A binder for this site has to cover nonpolar side chains on a helical surface while accommodating the polar groups, charges and short loop that lie among them. The site belongs to the large ribosomal subunit protein uL22 of Mycoplasmopsis pulmonis, and the binder is a 122-residue nanobody. All structures and binding effects here are predicted rather than measured, and may be mistaken.

Target sequence: MEVRALLKTVRVSSKKASLVANLFRHQSTANAISILKNTNKKSAPIFLKILNSAISNAVNNHGLDASKLYVSNVMVNEGPTLKRFQPHSQGRATRILKRTSHLSVMVSER

Starting nanobody: QVQLQESGGGLVQPGGSLRLSCAASGFTGDILSMSWVRQAPGEGREWVSSIRVKGGRTYYDDSVKGRFTIARDNVKNTLYLLMDSLKSDDTAVYYCTTLYLDARTGLLEYVWGQGTQVTVSS

Modelled complex:
Amino acid sequence: MEVRALLKTVRVSSKKASLVANLFRHQSTANAISILKNTNKKSAPIFLKILNSAISNAVNNHGLDASKLYVSNVMVNEGPTLKRFQPHSQGRATRILKRTSHLSVMVSER
Amino acid sequence: QVQLQESGGGLVQPGGSLRLSCAASGFTGDILSMSWVRQAPGEGREWVSSIRVKGGRTYYDDSVKGRFTIARDNVKNTLYLLMDSLKSDDTAVYYCTTLYLDARTGLLEYVWGQGTQVTVSS
């Protein structure tokens, strides 16, 4: 049985988030927590929040065994690109693109 | 400081019995699950048994099912492993571990004890 947690439209590029996803995919949940806590990247604390949600749901709601849990998959999908205007010092507006990602963490028993 | 302290290990003959204890102290949040994991010399860690705190459901590895019994005393906050019909293959250091939600940080942590030695020898 696989338990998923998802966070949509996170303000991080999918390319950057995928690099962090590769660090903890297929690891035990204990190792994944340690990896994410020690990774100095913007998406690491975001993934840790998602991972905590998946683990808590797996144990409390689905009766899975916490000691056997591992990260069965991590998915990073491109989200919408947000358009934003930032005032220029001479009164002109500049369009800035803010990329987003949809981040998913799946846990399963080994 | 969050701590797990195992006890009850020792030397026993094949077919014998032991009861392991794990006292949990210093926890400021919810324990979600408690488990026994063992490690034989030169080997990786092997999961043995777990108990889910919510509902008390128990889980066993096939190699120990029918011989080992996991139990938790909610009042004393102590985890037990009753080990019967011990075999030489059961020789290992036995660790108590918990999945713990720390109320101060809101983060899940796996907490480990120091281990207790179980030796089954003829």

Numbering runs sequentially along each chain, with no antibody scheme. Residues belong to the binder unless marked as the target's. Each round makes one change to the parent, the best design up to that point.

## Round 1: L99V

Problem: Does L99V give the binder better predicted affinity than its parent?

Solution: No, poorer. In the parent, L99 of CDR3 rests against target A66. Valine is shorter and may not reach as well, but the variant cannot be placed reliably on the target, so this is an inference. Leucine stays.

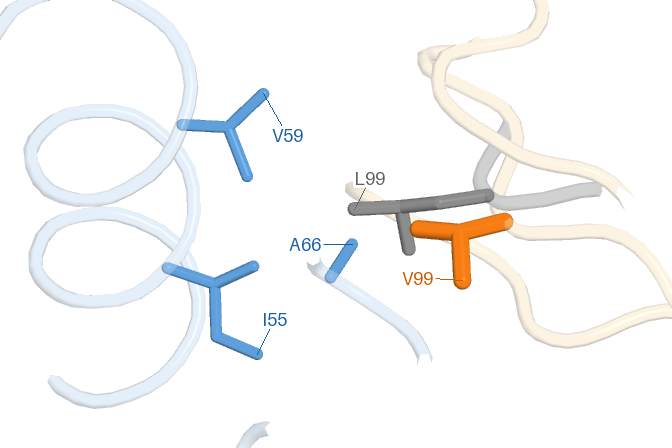
L99V beside target I55, V59 and A66, with the old side chain gray, the new one orange and target residues blue. Only one of the repeated predictions is pictured each time, with dashes for its possible hydrogen bonds; the description keeps to bonds found in a majority of the models.

## Round 2: Y110L

Problem: Is the predicted effect of Y110L on affinity positive, negative or null?

Solution: Negative. Y110 in CDR3 lies against target T29, A30 and I33, and hydrogen-bonds to target T29 and the backbone of target A66. The variant's placement is uncertain, but leucine offers neither a broad ring nor a hydroxyl. Tyrosine stays.

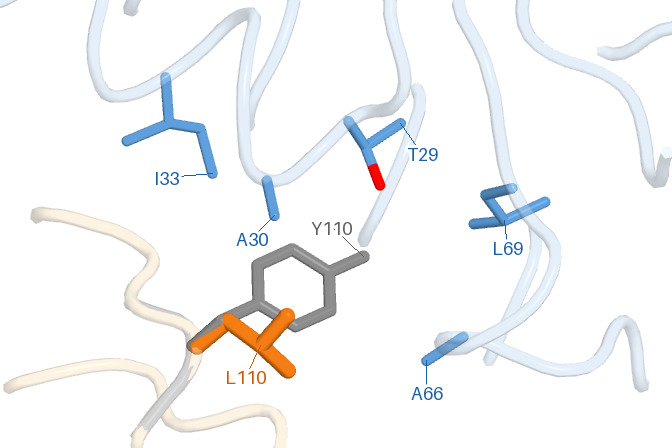
Y110L, overlaid on the parent's pose, with target T29, A30, I33 and A66.

## Round 3: L101R

Problem: Which way does predicted affinity move with L101R?

Solution: Upward. L101 in CDR3 has no lasting contact with the target, whereas the longer, polar arginine hydrogen-bonds to target S56. The backbone of L108 also gains a hydrogen bond to target N52. Both bonds plausibly help, and L101R is carried forward.

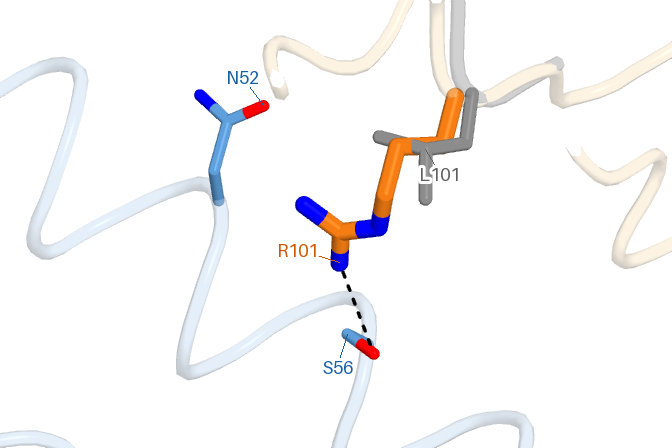
L101R with target N52 and S56.

## Round 4: Y110F

Problem: How would you rate Y110F for affinity: positive, negative or null?

Solution: Strongly negative, by prediction. Phenylalanine keeps the ring but lacks the hydroxyl, so it cannot repeat tyrosine's side-chain hydrogen bonding near target T29 and A66. No dependable binding geometry emerges, though the result suggests that this ring alone is insufficient. The change is dropped.

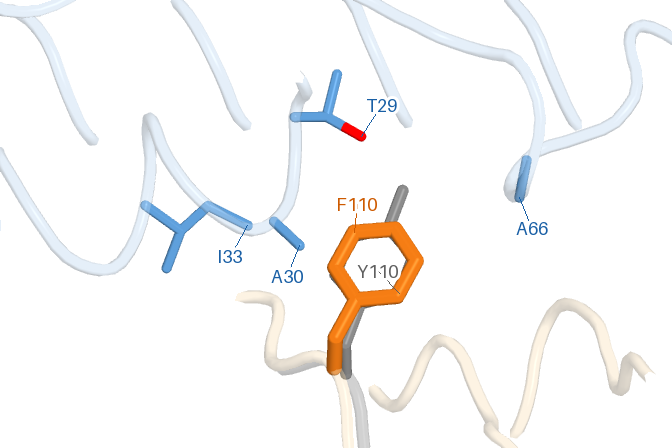
Y110F with target T29, A30, I33 and A66.

## Round 5: S35P

Problem: Is the S35P variant expected to bind more tightly or more loosely than the parent?

Solution: Much more loosely. S35 in CDR1 only grazes target D65 and S67 in this parent, and the variant's contacts are unresolved. Proline removes a backbone NH and restricts the chain, so it may distort the nanobody itself. Serine stays.

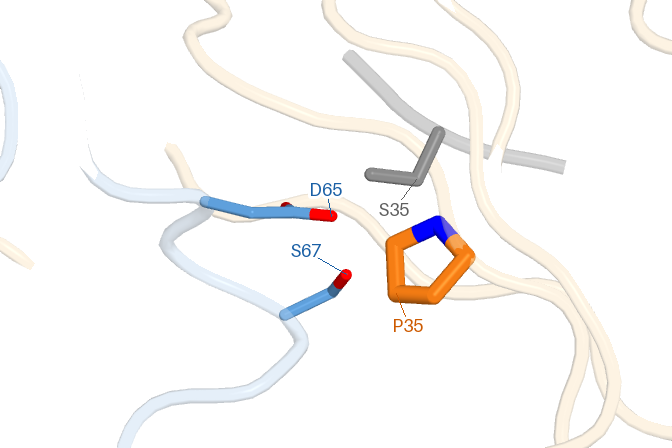
S35P with target D65 and S67.

## Round 6: S33V

Problem: Does S33V improve on the parent's computed affinity?

Solution: No, it is far poorer. S33 in CDR1 makes only glancing contact with target V59 and A66. A branched valine might crowd this spot, but without a trustworthy model of the complex the cause remains open. Serine stays.

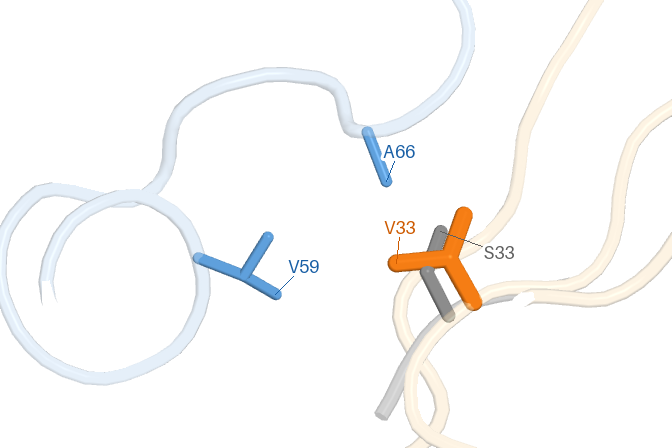
S33V with target V59 and A66.

## Round 7: R52Y

Problem: Is the modelled effect of R52Y on affinity positive, negative or null?

Solution: Negative. R52 in CDR2 lies along target V59 and G63 and hydrogen-bonds to the backbone of target V59. A rigid ring may be poorly shaped for bonding to this stretch of backbone, although the variant's position is unsettled. The parent is kept.

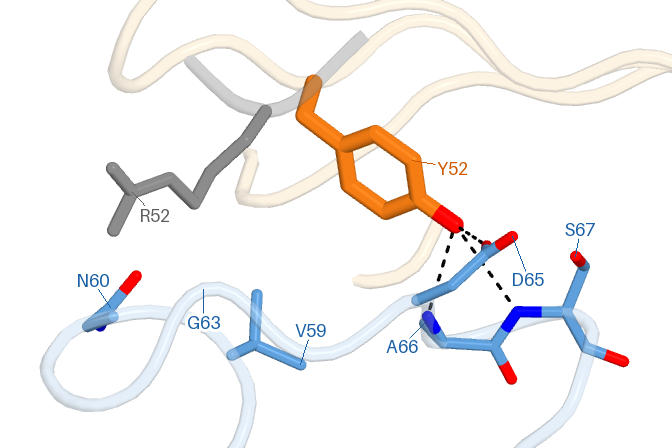
R52Y with target V59, N60, G63 and D65.

## Round 8: R52N

Problem: In which direction does R52N move predicted affinity?

Solution: Upward. Asparagine trades arginine's contacts with target V59 and G63 for a hydrogen bond to the backbone of target L64. The backbone bond from L108 to target N52 is also lost. A compact, neutral amide seems to suit the target's loop well enough to outweigh these losses. R52N joins L101R in the parent.

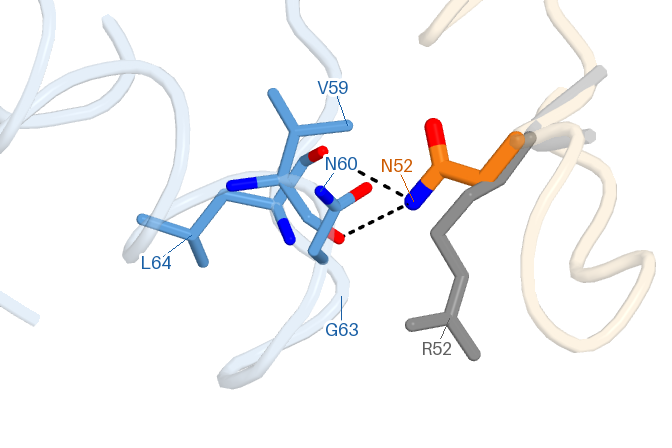
R52N with target V59, N60, G63 and L64.

## Round 9: Y110W

Problem: Does Y110W rate as positive, negative or null for affinity?

Solution: Positive, the prediction says. Tryptophan sits against target A30 and A66, without tyrosine's hydrogen bonds or its contacts with target T29 and I33. Framework W47 also loses a hydrogen bond to target S67 and contact with target K68. Perhaps the larger ring compensates for the missing hydroxyl as leucine and phenylalanine cannot. The parent now carries L101R/R52N/Y110W.

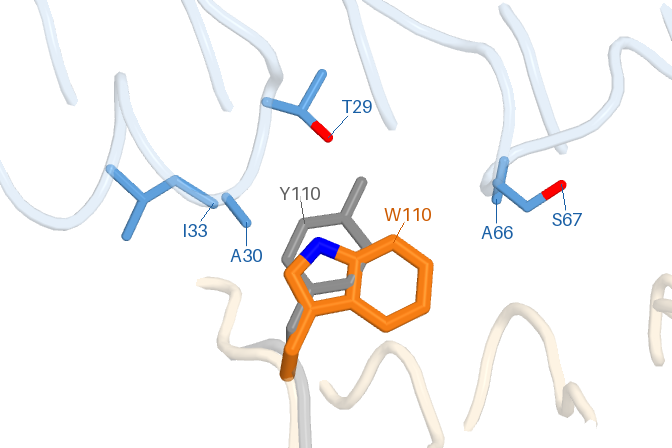
Y110W with target T29, A30, I33 and A66.

## Round 10: L99F

Problem: Is the L99F variant predicted to hold the target more tightly or more loosely than the parent?

Solution: Far more loosely. L99 here just brushes target I55 and A66. Phenylalanine presses against target I33 and I55, and L32 gains contact with target V59. Added contacts do not explain the loss, but since valine also fares worse, the space may be sized for leucine, which stays.

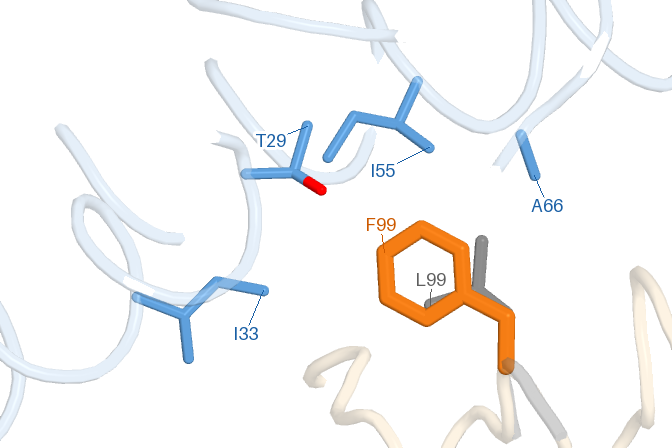
L99F with target T29, I33, I55 and A66.

## Round 11: N52D

Problem: Does N52D give the binder better predicted affinity than the parent has?

Solution: No, much poorer. The hydrogen bond to the backbone of target L64 disappears, and aspartate merely skims target V59. L32 loses contact with target S56, while new hydrogen bonds from W47 and S50 fail to compensate. Aspartate is charged and lacks asparagine's donor group, probably a poor match for backbone carbonyls. Asparagine stays.

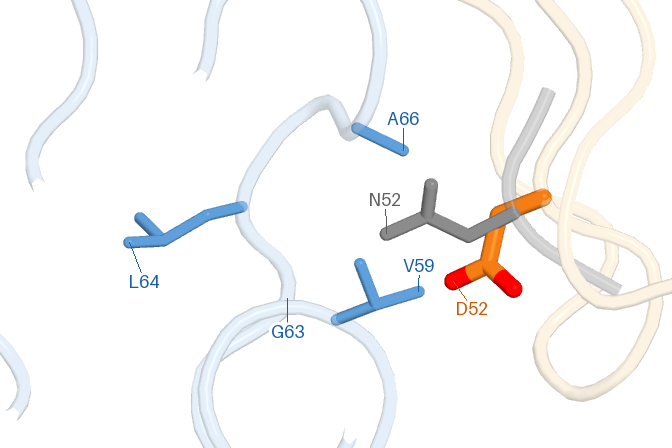
N52D with target V59, G63, L64 and A66.

## Round 12: Y59S

Problem: Is the computed effect of Y59S on affinity positive, negative or null?

Solution: Negative. Y59 in CDR2 covers target L64 and D65 and hydrogen-bonds to the backbone of target G63. Serine bonds to target D65 instead, and W47, S50 and binder N52 pick up contacts. These apparently cannot replace a ring lying across the loop. Tyrosine stays.

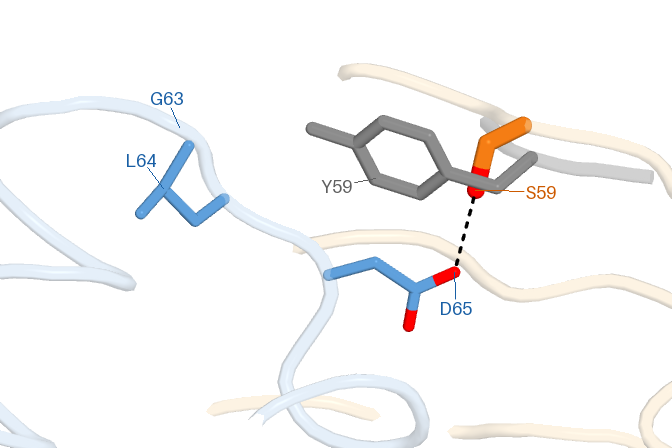
Y59S with target G63, L64 and D65.

## Round 13: L108F

Problem: Where does predicted affinity go with L108F?

Solution: Sharply downward. L108 in CDR3 nestles against target N52 and I55. Phenylalanine keeps both contacts and adds target S56, while contacts shift at L32 and W47. The contacts alone do not account for the drop, though the bulkier ring may disturb how the binder sits. Leucine stays.

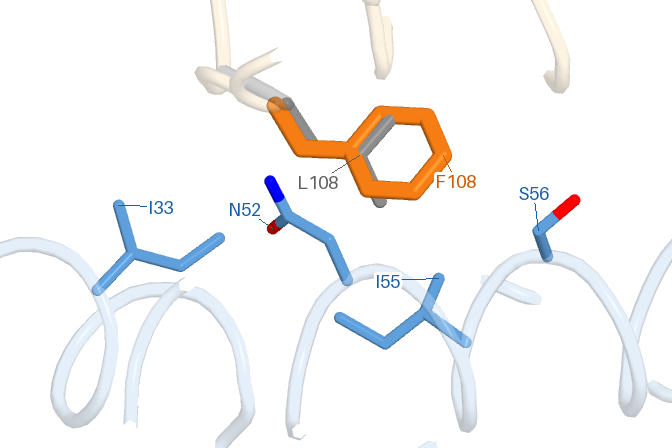
L108F with target I33, N52, I55 and S56.

## Round 14: S50R

Problem: How does S50R rate for affinity: positive, negative or null?

Solution: Strongly negative, as modelled. S50 in CDR2 hydrogen-bonds to target S67. Arginine keeps such a bond, leans on target D65 and S67, and forms a salt bridge with target D65. These contacts look favorable, so the cost may lie in fitting a large charged group into a small space. Serine stays.

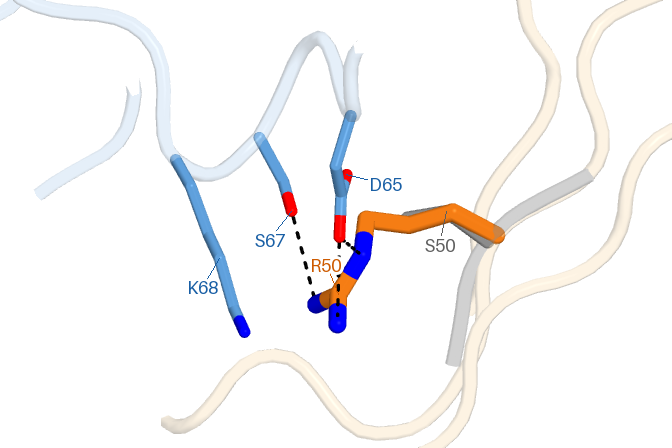
S50R with target D65, S67 and K68.

## Round 15: E109R

Problem: Should we expect tighter or looser binding from E109R than from the parent?

Solution: Looser binding is predicted. E109 in CDR3 forms a salt bridge with target K37, which arginine scarcely contacts. Replacing an attraction with like charges is the likely cause, despite new hydrogen bonds from W47 and S50. Glutamate stays.

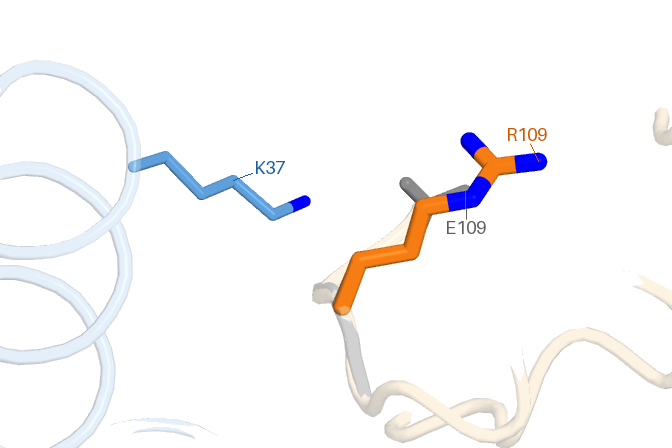
E109R with target K37.

## Round 16: L108E

Problem: Does L108E yield better computed affinity than the parent's?

Solution: No, far poorer. Leucine offers a nonpolar surface to target N52 and I55, and a carboxylate there would probably be costly to strip of water. The variant has no reliable bound arrangement to confirm this. Leucine stays.

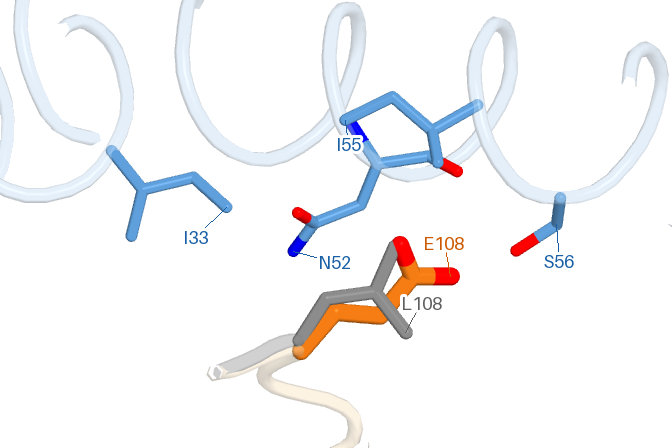
L108E, overlaid on the parent's pose, with target I33, N52, I55 and S56.

## Round 17: Y59Q

Problem: Is Y59Q positive, negative or null in its predicted effect on affinity?

Solution: Negative. Glutamine still touches target D65 and hydrogen-bonds to target K68, but gives up tyrosine's hold on target G63 and L64. W47 and S50 gain contacts. As with serine, new polar bonds seem worth less than the ring's fit against the loop. Tyrosine stays.

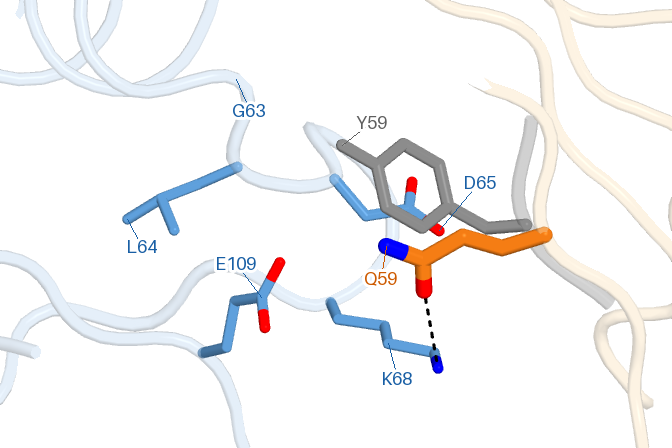
Y59Q with target G63, L64, D65 and K68.

## Round 18: L32Q

Problem: Which way does modelled affinity shift with L32Q?

Solution: Steeply downward. L32 in CDR1 rests on target S56. Glutamine hydrogen-bonds to that residue instead, and S50 gains a bond to target D65. The contacts leave the size of the loss unexplained, though such bonds may only replace ones already made with water. Leucine stays.

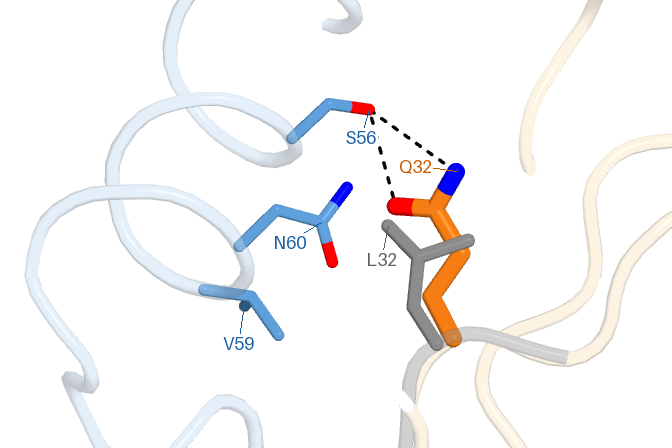
L32Q with target S56, V59 and N60.

## Round 19: S50V

Problem: Would you rate S50V as positive, negative or null for affinity?

Solution: Null, most likely, as predicted affinity is about equal. Valine loses the hydrogen bond to target S67 and sits at the edge of contact with target D65 and S67. Binder N52 gains a bond to the backbone of target G63. The serine's bond appears dispensable or offset, and the parent is kept.

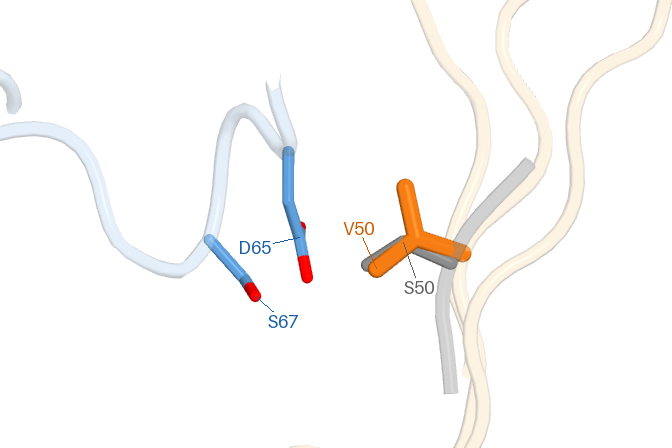
S50V with target D65 and S67.

## What the target favors

The best design of the series carries L101R/R52N/Y110W and is predicted to bind far better than the start, with moderate confidence in its modelled interface.

Final nanobody: QVQLQESGGGLVQPGGSLRLSCAASGFTGDILSMSWVRQAPGEGREWVSSINVKGGRTYYDDSVKGRFTIARDNVKNTLYLLMDSLKSDDTAVYYCTTLYRDARTGLLEWVWGQGTQVTVSS

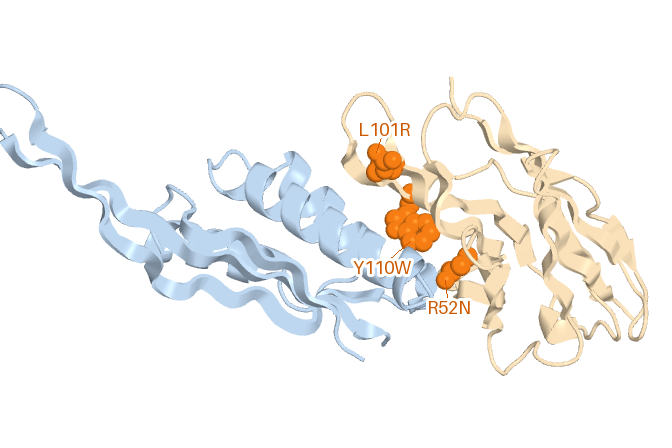
The whole final complex, with the target pale blue, the binder pale orange and side chains that differ from the start as orange spheres.

Along the target's helices, the predictions favor nonpolar side chains of particular sizes: L32 against target S56, L108 against target N52 and I55, leucine at 99, and a broad W110 over target A30 and A66. E109 supplies the countercharge to target K37. Arginine is favored over leucine at 101, although its bond to target S56 is not among the final model's contacts. W47, K54 and L107 also touch the target but are untested.

Around the target's loop, the predictions favor a neutral amide at binder position 52 and tyrosine at 59, both bonding to target backbone, with a small residue such as serine or valine at 50.

They disfavor aromatic bulk at 99 or 108, valine at 33 or 99, proline at 35, an acid at 52 or 108, and arginine at 50 or 109. Also disfavored are tyrosine at 52, leucine or phenylalanine at 110, glutamine at 32, and serine or glutamine at 59. Several of these add contacts yet lower predicted affinity, so a side chain's fit appears to matter more here than an extra bond.